# Tuning a nanobody against a Pseudomonas CesT-family chaperone

The target is a Pseudomonas protein of the Tir chaperone (CesT) family.

Target sequence: MNLSLELRKRCGLYRSLAPPDPLDALQHCLLDDLRIAVERREDRLHLLTLDGDPCTLEYADGYRVSRALQGVGHIAVRHWQQLNLSLCRSHMSIDCQETTPVVRGLIRPAHSPEQVLRELTTFFNLSSAAKHSAD

Starting nanobody, numbered sequentially along the chain: EVQLVESGGGLVQPGGSLTLSCAASGFTFSDEDMAWYRQAPGKKRELVAAISSGGDTKYMDSVKGRFTISRDNAKNSVYLQMNSLRAEDTAVYYCARVNLQLQLVASWGQGTLVTVSS

Predicted starting complex, target first:
């Protein structure tokens, strides 16, 4: 999925996501350019989806995003294995060992905010599809 | 600084109507997606209606046909017309700036109380 023209125009092209602090740079893109409320705690960014799912972002050789799927309940082992097969092509997985399922994704290192935001859009689209299929 | 200020809440009888307004400032309003949420006592805050920057709308099932979200870009305002109000619509209503493409909440207003009671 491609970013809208408006979203692409708003991201600061001059920002670099390269080390030494790619998480801080991403935080400024989200807060300053997109004006999304983001809280940073213990080297993680905390976000909230439209349907109230808490999400975190951290950096360890790329961006690691997680989304806790609120209101889904327990997913049978067969179903979460099927979900994992569909998610793996996008470097994503779902963990259903806890009461609340968690979808995780790896976003490759990128120096462009546009590329990272495109990967985040894909993550949220696919995790939303997984959430709806588990209902 | 982003500011979202709701108004128009109040006490209304079942079957009545209210119009909520949200005045926005601190951002380019015409570029943003907007939404109304509500939170009843002891309940989770839930999405009621959303309107994209391009004017496309979405509604939760229980309000379809009764509520209408609209925007006026010249006045930097978003509205929620609520008709055929029911007791279960009683809640604090929040205006929100959202990003529909990223599926994230961007910012919240302070809320306005709607009470539907005989």
């Amino acid at each position: 999925m491609n970013l809208s023209l408006e979203l692409r125009k708003r991201c600061g092209l001059y920002r670099s996501l390269a080390p030494p602090d790619p998480l801080d740079a991403l935080q400024h893109c989200l807060l300053d350019d997109l004006r999304i409320a983001v809280e940073r705690r213990e080297d993680r960014l905390h976000l909230l989806t439209l349907d109230g799912d808490p999400c975190t972002l951290e950096y360890a050789d790329g961006y690691r995003v997680s989304r806790a799927l609120q209101g889904v309940g327990h997913i049978a082992v067969r179903h979460w294995q099927q979900l994992n097969l569909s998610l793996c092509r996008s470097h994503m997985s779902i963990d259903c060992q806890e009461t609340t399922p968690v979808v995780r994704g790896l976003i490759r290192p990128a120096h462009s905010p546009e590329q990272v935001l495109r990967e985040l859009t894909t993550f949220f689209n696919l995790s939303s599809a997984a959430k709806h299929s588990a209902d | 600084e982003v500011q979202l200020v709701e108004s128009g809440g109040g006490l209304v009888q079942p079957g009545g109507s209210l119009t909520l307004s949200c005045a926005a400032s601190g951002f380019t309003f015409s570029d943003e997606d907007m939404a109304w949420y509500r939170q009843a006592p002891g309940k989770k805050r839930e999405l009621v209606a959303a309107i994209s920057s391009g004017g496309d709308t979405k509604y939760m099932d229980s309000v379809k046909g009764r509520f209408t979200i609209s925007r006026d870009n010249a006045k930097n305002s978003v509205y929620l017309q609520m008709n055929s109000l029911r007791a279960e619509d009683t809640a604090v209503y929040y205006c929100a700036r959202v990003n529909l493409q990223l599926q994230l909440v961007a910012s919240w207003g302070q809320g306005t109380l709607v009470t539907v009671s005989s």

Every structure and every effect on binding described here is computed rather than measured.

## CDR3 against the target's N-terminus, strand and helices

The first candidate is Q101->E in CDR3. The binder's Q101 hydrogen-bonds to the backbone of target N2 and S4 and to the S4 side chain, and rests against L3, S4 and L7. The substitution is predicted to leave the binder about as sticky as before. Glutamate keeps the S4 and L7 contacts, which suggests that the lost ones with N2 and L3 matter little. The starting design remains the current lead.

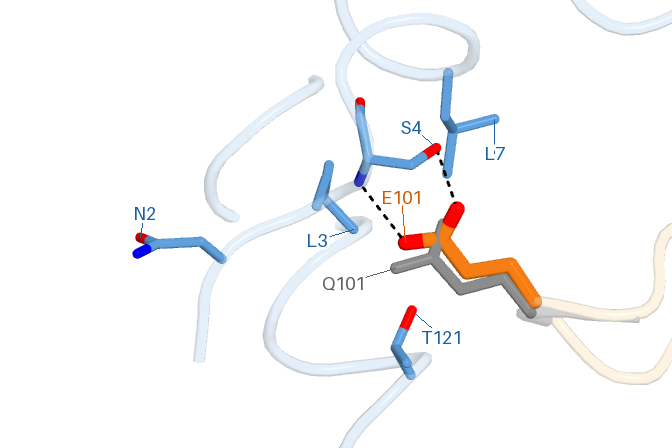
Q101->E beside target N2, L3, S4 and L7, with the old side chain gray, the new one orange and target residues blue. Throughout, dashed lines are the polar contacts of just the one model drawn; the text goes by what most predictions agree on, which may be fewer bonds.

Next is V105->N. The valine pairs backbone to backbone with target L48 and leans on L50. In this variant, modelled binding is about as strong as in the current lead, so valine stays. Asparagine keeps the backbone pairing and gives up L50, while binder N99 picks up target I36 and binder L102 leaves target L7. These trades may simply cancel.

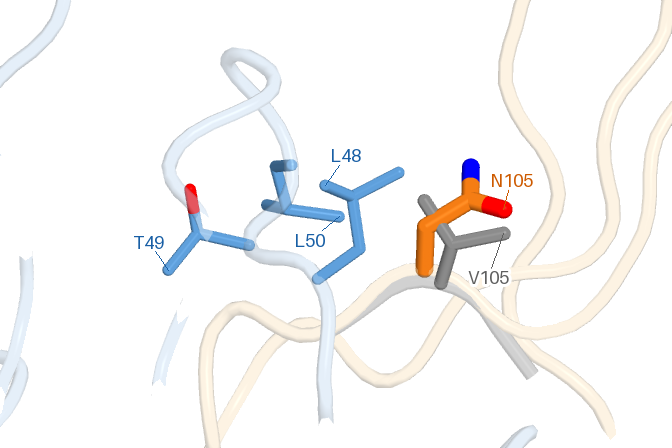
V105->N beside target L48, T49 and L50.

Q103->M replaces a glutamine that pairs with the backbone of target L50, lies against L50 and F124, and hydrogen-bonds to N125 and S128. Compared with the current lead, it produces far looser predicted binding. No reliable pose emerges, but a plausible cause is that methionine, though similar in length, lacks the amide for those side-chain hydrogen bonds.

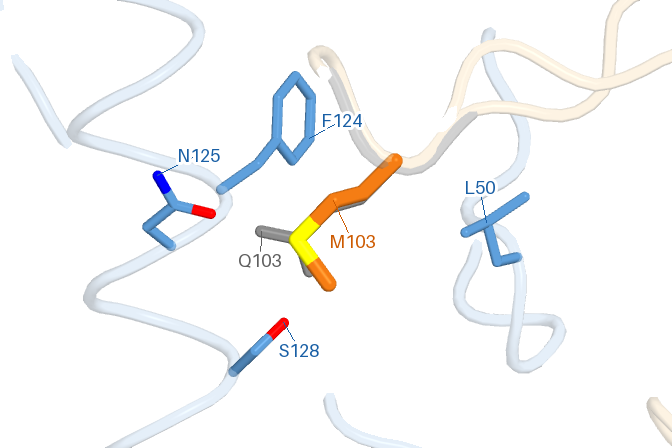
Q103->M with target L50, F124, N125 and S128.

Q103->N offers the same target residues an amide on a side chain one carbon shorter. This is predicted to reduce binding sharply, and the complex cannot be modelled with confidence. The likely lesson is that the amide must also reach target N125 and S128 while the backbone stays paired with L50.

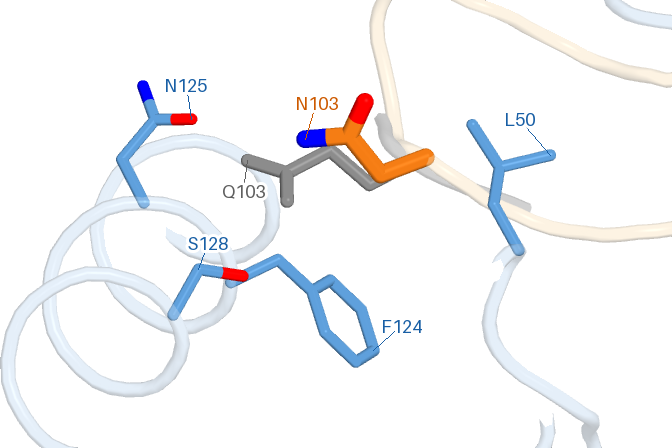
Q103->N with target L50, F124, N125 and S128.

L104->F changes a leucine nestled among target I36, L47, T49 and F124. The binder is expected to be far looser than the current lead. There is no trustworthy pose to inspect, though a rigid aromatic ring may be too bulky for this mostly hydrophobic pocket.

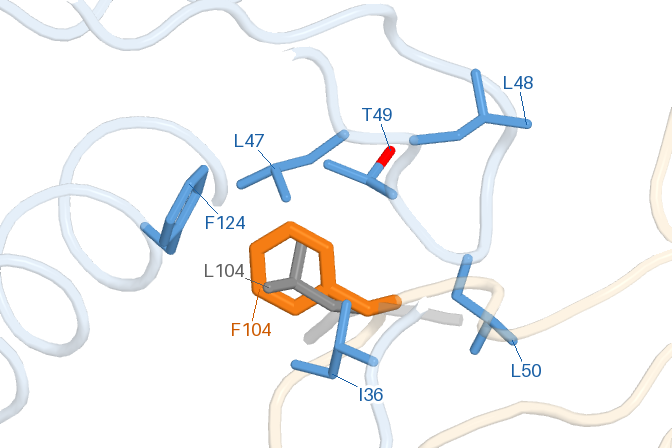
L104->F among target I36, L47, T49 and F124.

## The base of CDR3 and the target's arginines

R97->T alters an arginine that hydrogen-bonds to the backbone of target L34 and R35 and lies against R35, with its charge close to both R10 and R35. The substitution renders the binder stickier in the prediction. Threonine makes no lasting contact with the target, so relief of charge repulsion probably outweighs the lost hydrogen bonds. The loop also resettles: binder N99, Q101 and L102 gain contacts with target I36, T121 and L120 respectively, and L102 leaves target L7. This candidate becomes the current lead.

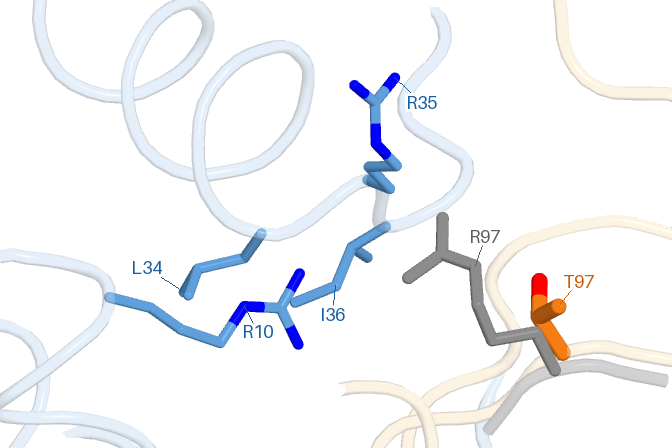
R97->T near target R10, L34, R35 and I36.

## The hydrophobic pocket and the surface around target L50

With T97 in place, L104->V shortens the side chain that sits among target I36, L47, T49 and F124. Computed binding in this variant is about as strong as in the current lead. Valine exchanges target L47 for L48 and keeps the rest, so the pocket seems to accept a smaller aliphatic group. Other contacts shift both ways: for example, binder N99 gains a hydrogen bond to the target L34 backbone, while binder E32 loses its salt bridge to target R10. Leucine is retained.

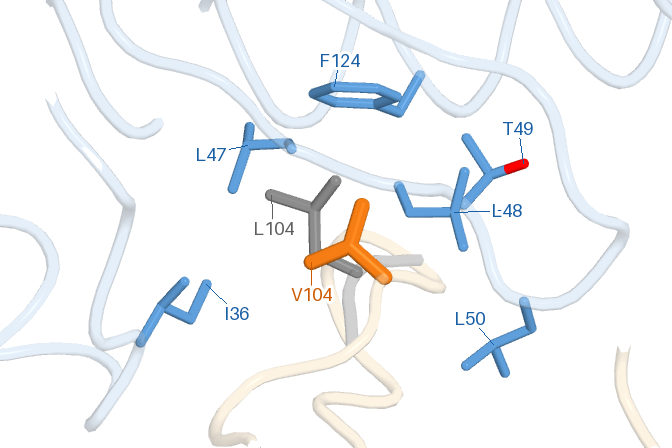
L104->V among target I36, L47, L48, T49 and F124.

L104->N puts a polar side chain of roughly leucine's size into that pocket. Against the current lead, it gives much looser predicted binding, with no dependable pose. Burying an amide among greasy residues probably costs hydrogen bonds to water that the pocket cannot replace.

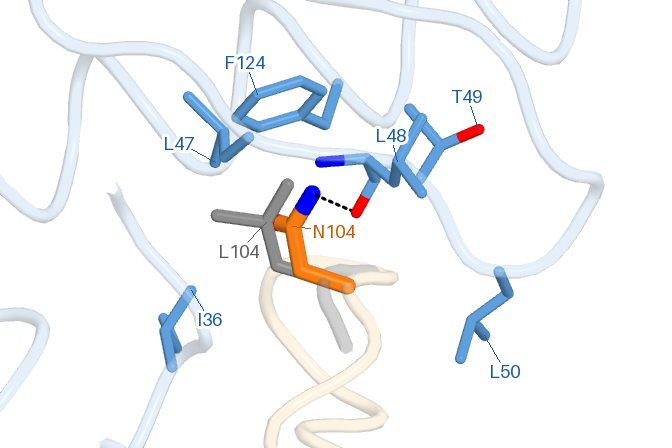
L104->N among target I36, L47, T49 and F124.

L104->F is now tried on the T97 background, replacing the same pocket leucine. It greatly reduces predicted binding, and the binder's placement is again uncertain. Taken together, the variants suggest that this pocket wants a nonpolar group no bulkier than leucine.

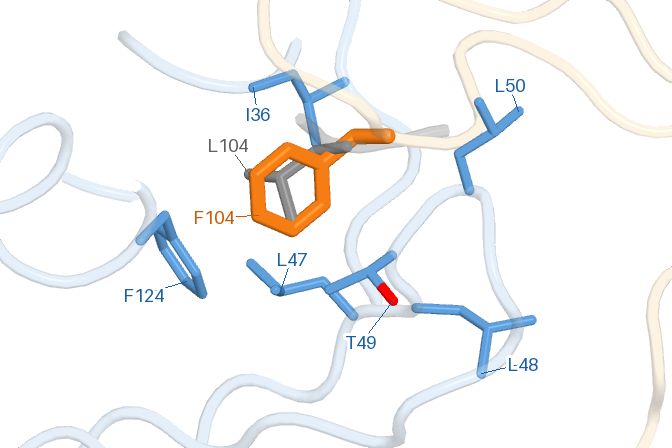
L104->F with target I36, L47, T49 and F124 around it.

Q103->V puts a short, branched side chain where glutamine meets target L50, F124, N125 and S128. The prediction is a far looser binder than the current lead. Valine preserves both the backbone pairing and the packing with L50 but loses the other partners, and binder Q101 loses its hold on target T121 and the S4 backbone. As with methionine and asparagine, the apparent problem is that this position needs length and a polar tip together.

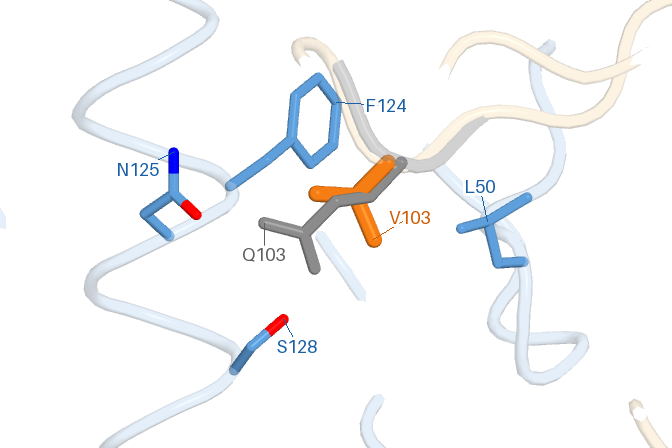
Q103->V with target L50, F124, N125 and S128.

L100->R replaces a CDR3 leucine that only grazes target L50. It renders the modelled binder much less sticky. Arginine finds no stable partner, and although binder W108 gains target L48, binder V105 loses target L50 and binder E32 loses its salt bridge to target R10. Added positive charge may be unwelcome at a site bearing arginines, but the leucine's own slight contact does not explain so large a drop.

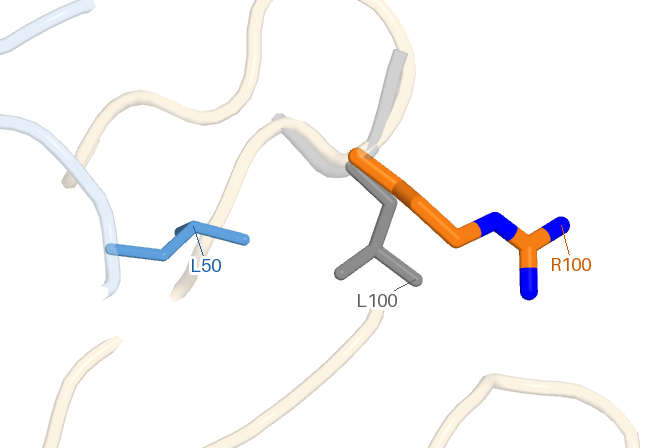
L100->R beside target L50.

## The strand edge and the surrounding surface

V105->Q changes a valine that, in the current lead, pairs with the backbones of target A37 and L48 and touches L50. In this variant, the predicted bond with the target is stronger. Glutamine keeps both pairings, lies along L48 and T49, and adds a hydrogen bond to the T49 backbone. Its extra reach may be what asparagine lacked, although that was tested on the starting design. Binder Q101 loses target T121 and binder A106 loses its backbone bond to target A37, seemingly an affordable price. Q105 joins T97 in the current lead.

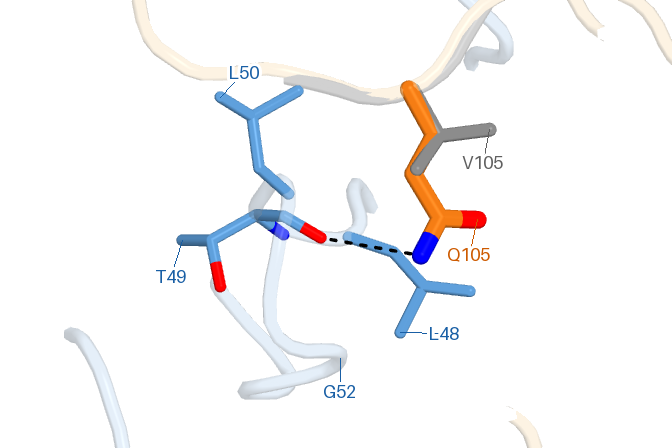
V105->Q along target L48, T49, L50 and G52.

N99->F enlarges a CDR3 residue that rests on target I36. Compared with the current lead, it produces far looser computed binding. No convincing pose is found; the ring may crowd the interface, or the asparagine may help shape the loop.

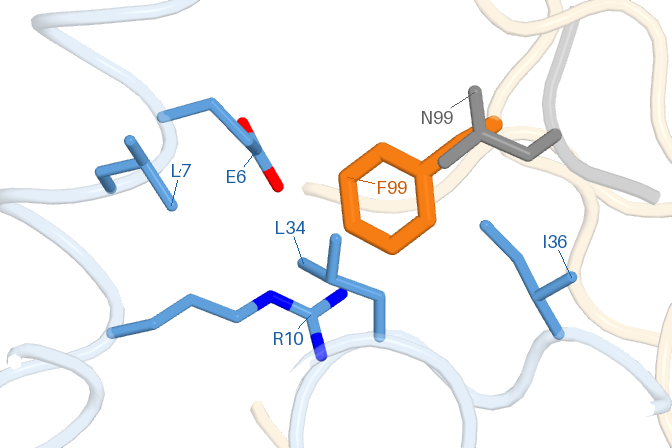
N99->F near target E6, L7, R10, L34 and I36.

Q101->E returns on the current lead, where the glutamine touches target L3 and L7 and hydrogen-bonds to the S4 backbone. It does not appreciably alter predicted binding and is not kept. Glutamate now only brushes target T121 and N125, and binder D31 no longer sits near the like charge of target E6. Both tests suggest that this glutamine's contacts are not decisive.

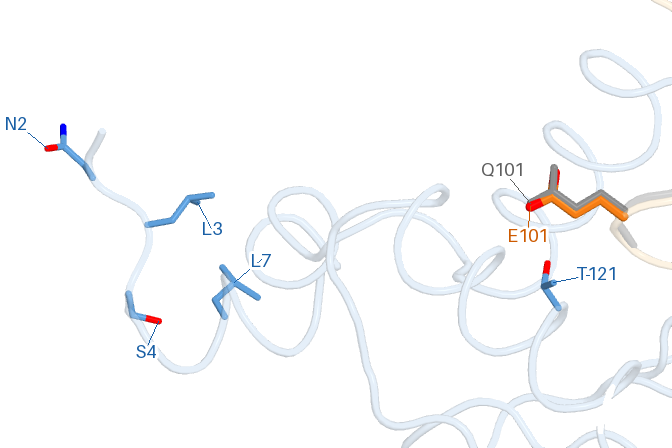
Q101->E near target N2, L3, S4, L7 and T121.

K58->N changes a CDR2 lysine with no consistent target contact. The binder is expected to be on par with the current lead, so lysine stays. Asparagine makes no regular contact either, probably because the position lies too far from the interface.

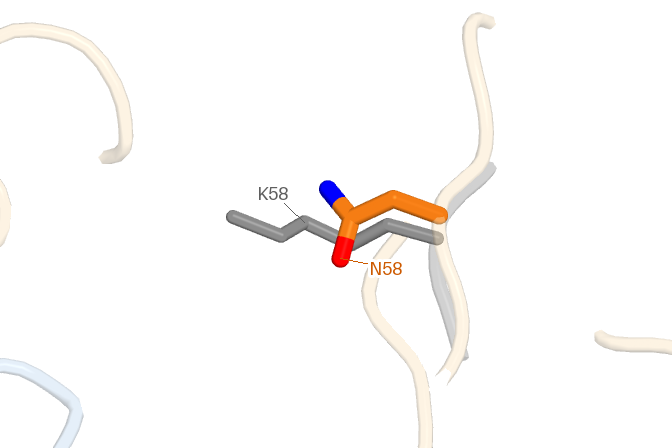
K58->N, with no target residue close enough to be drawn.

A106->G removes the methyl group from a CDR3 residue that skims target R35, I36 and A37. In this binder, the substitution boosts predicted binding. Glycine touches the same residues just as lightly, while binder E32 now settles against target R35. Less bulk or a more flexible backbone may let neighbours seat better, though the local contacts do not reveal the cause. G106 is carried forward.

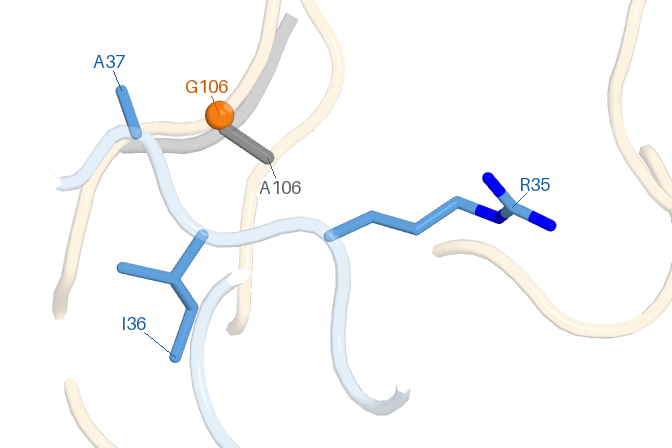
A106->G beside target R35, I36 and A37.

N99->F is tried with G106 present, again replacing the asparagine that rests on target I36. It renders the binder far less sticky in the prediction, with no credible pose. Whatever freedom glycine adds, it apparently does not make a ring acceptable here.

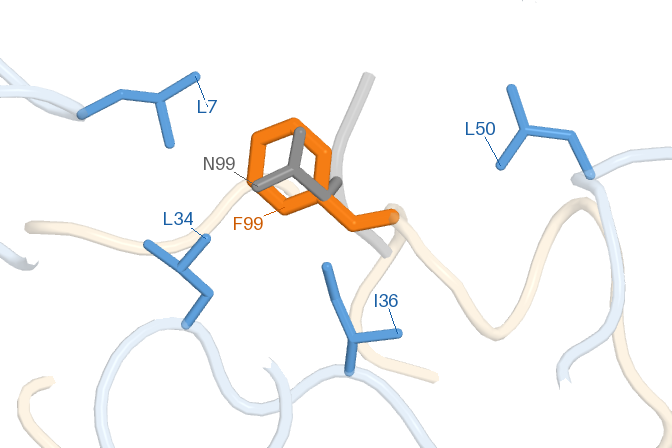
N99->F laid onto the earlier design's pose, near target L7, L34, I36 and L50.

## The whole interface

The best design is R97->T/V105->Q/A106->G. It is predicted to bind far better than the starting nanobody, and its interface is modelled with confidence.

Final sequence: EVQLVESGGGLVQPGGSLTLSCAASGFTFSDEDMAWYRQAPGKKRELVAAISSGGDTKYMDSVKGRFTISRDNAKNSVYLQMNSLRAEDTAVYYCATVNLQLQLQGSWGQGTLVTVSS

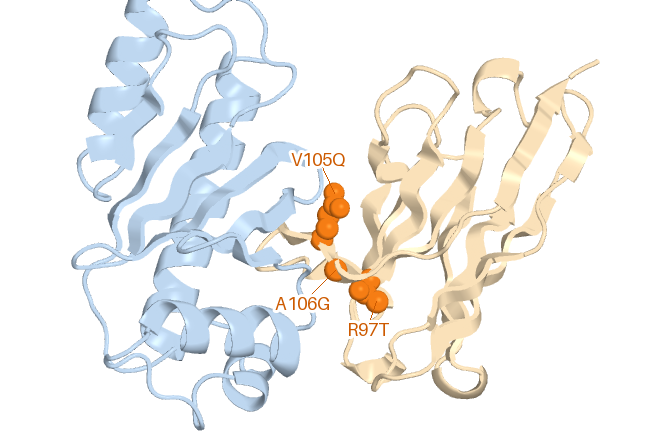
The final complex, with the target pale blue, the binder pale orange and the side chains that differ from the start as orange spheres.

The predictions favor a CDR3 that pairs its backbone with the target, using binder position 103 for target L50 and position 105 for target A37 and L48. At 103 they favor glutamine, which reaches target N125 and S128. At 104 they favor leucine or valine in the pocket around target I36 and F124. Glutamine does best at 105, where it reaches the target T49 backbone, and glycine is preferred to alanine at 106.

Around that core, they favor a small, neutral residue at binder position 97, with binder E32 bridging to target R10 and R35, and they favor keeping binder N99 and L100. Binder positions 58 and 101 tolerate the substitutions tried. The things to avoid in the binder, by these predictions, are arginine at 97 or 100, phenylalanine at 99 or 104, a polar amide at 104, and a shorter or nonpolar side chain at 103.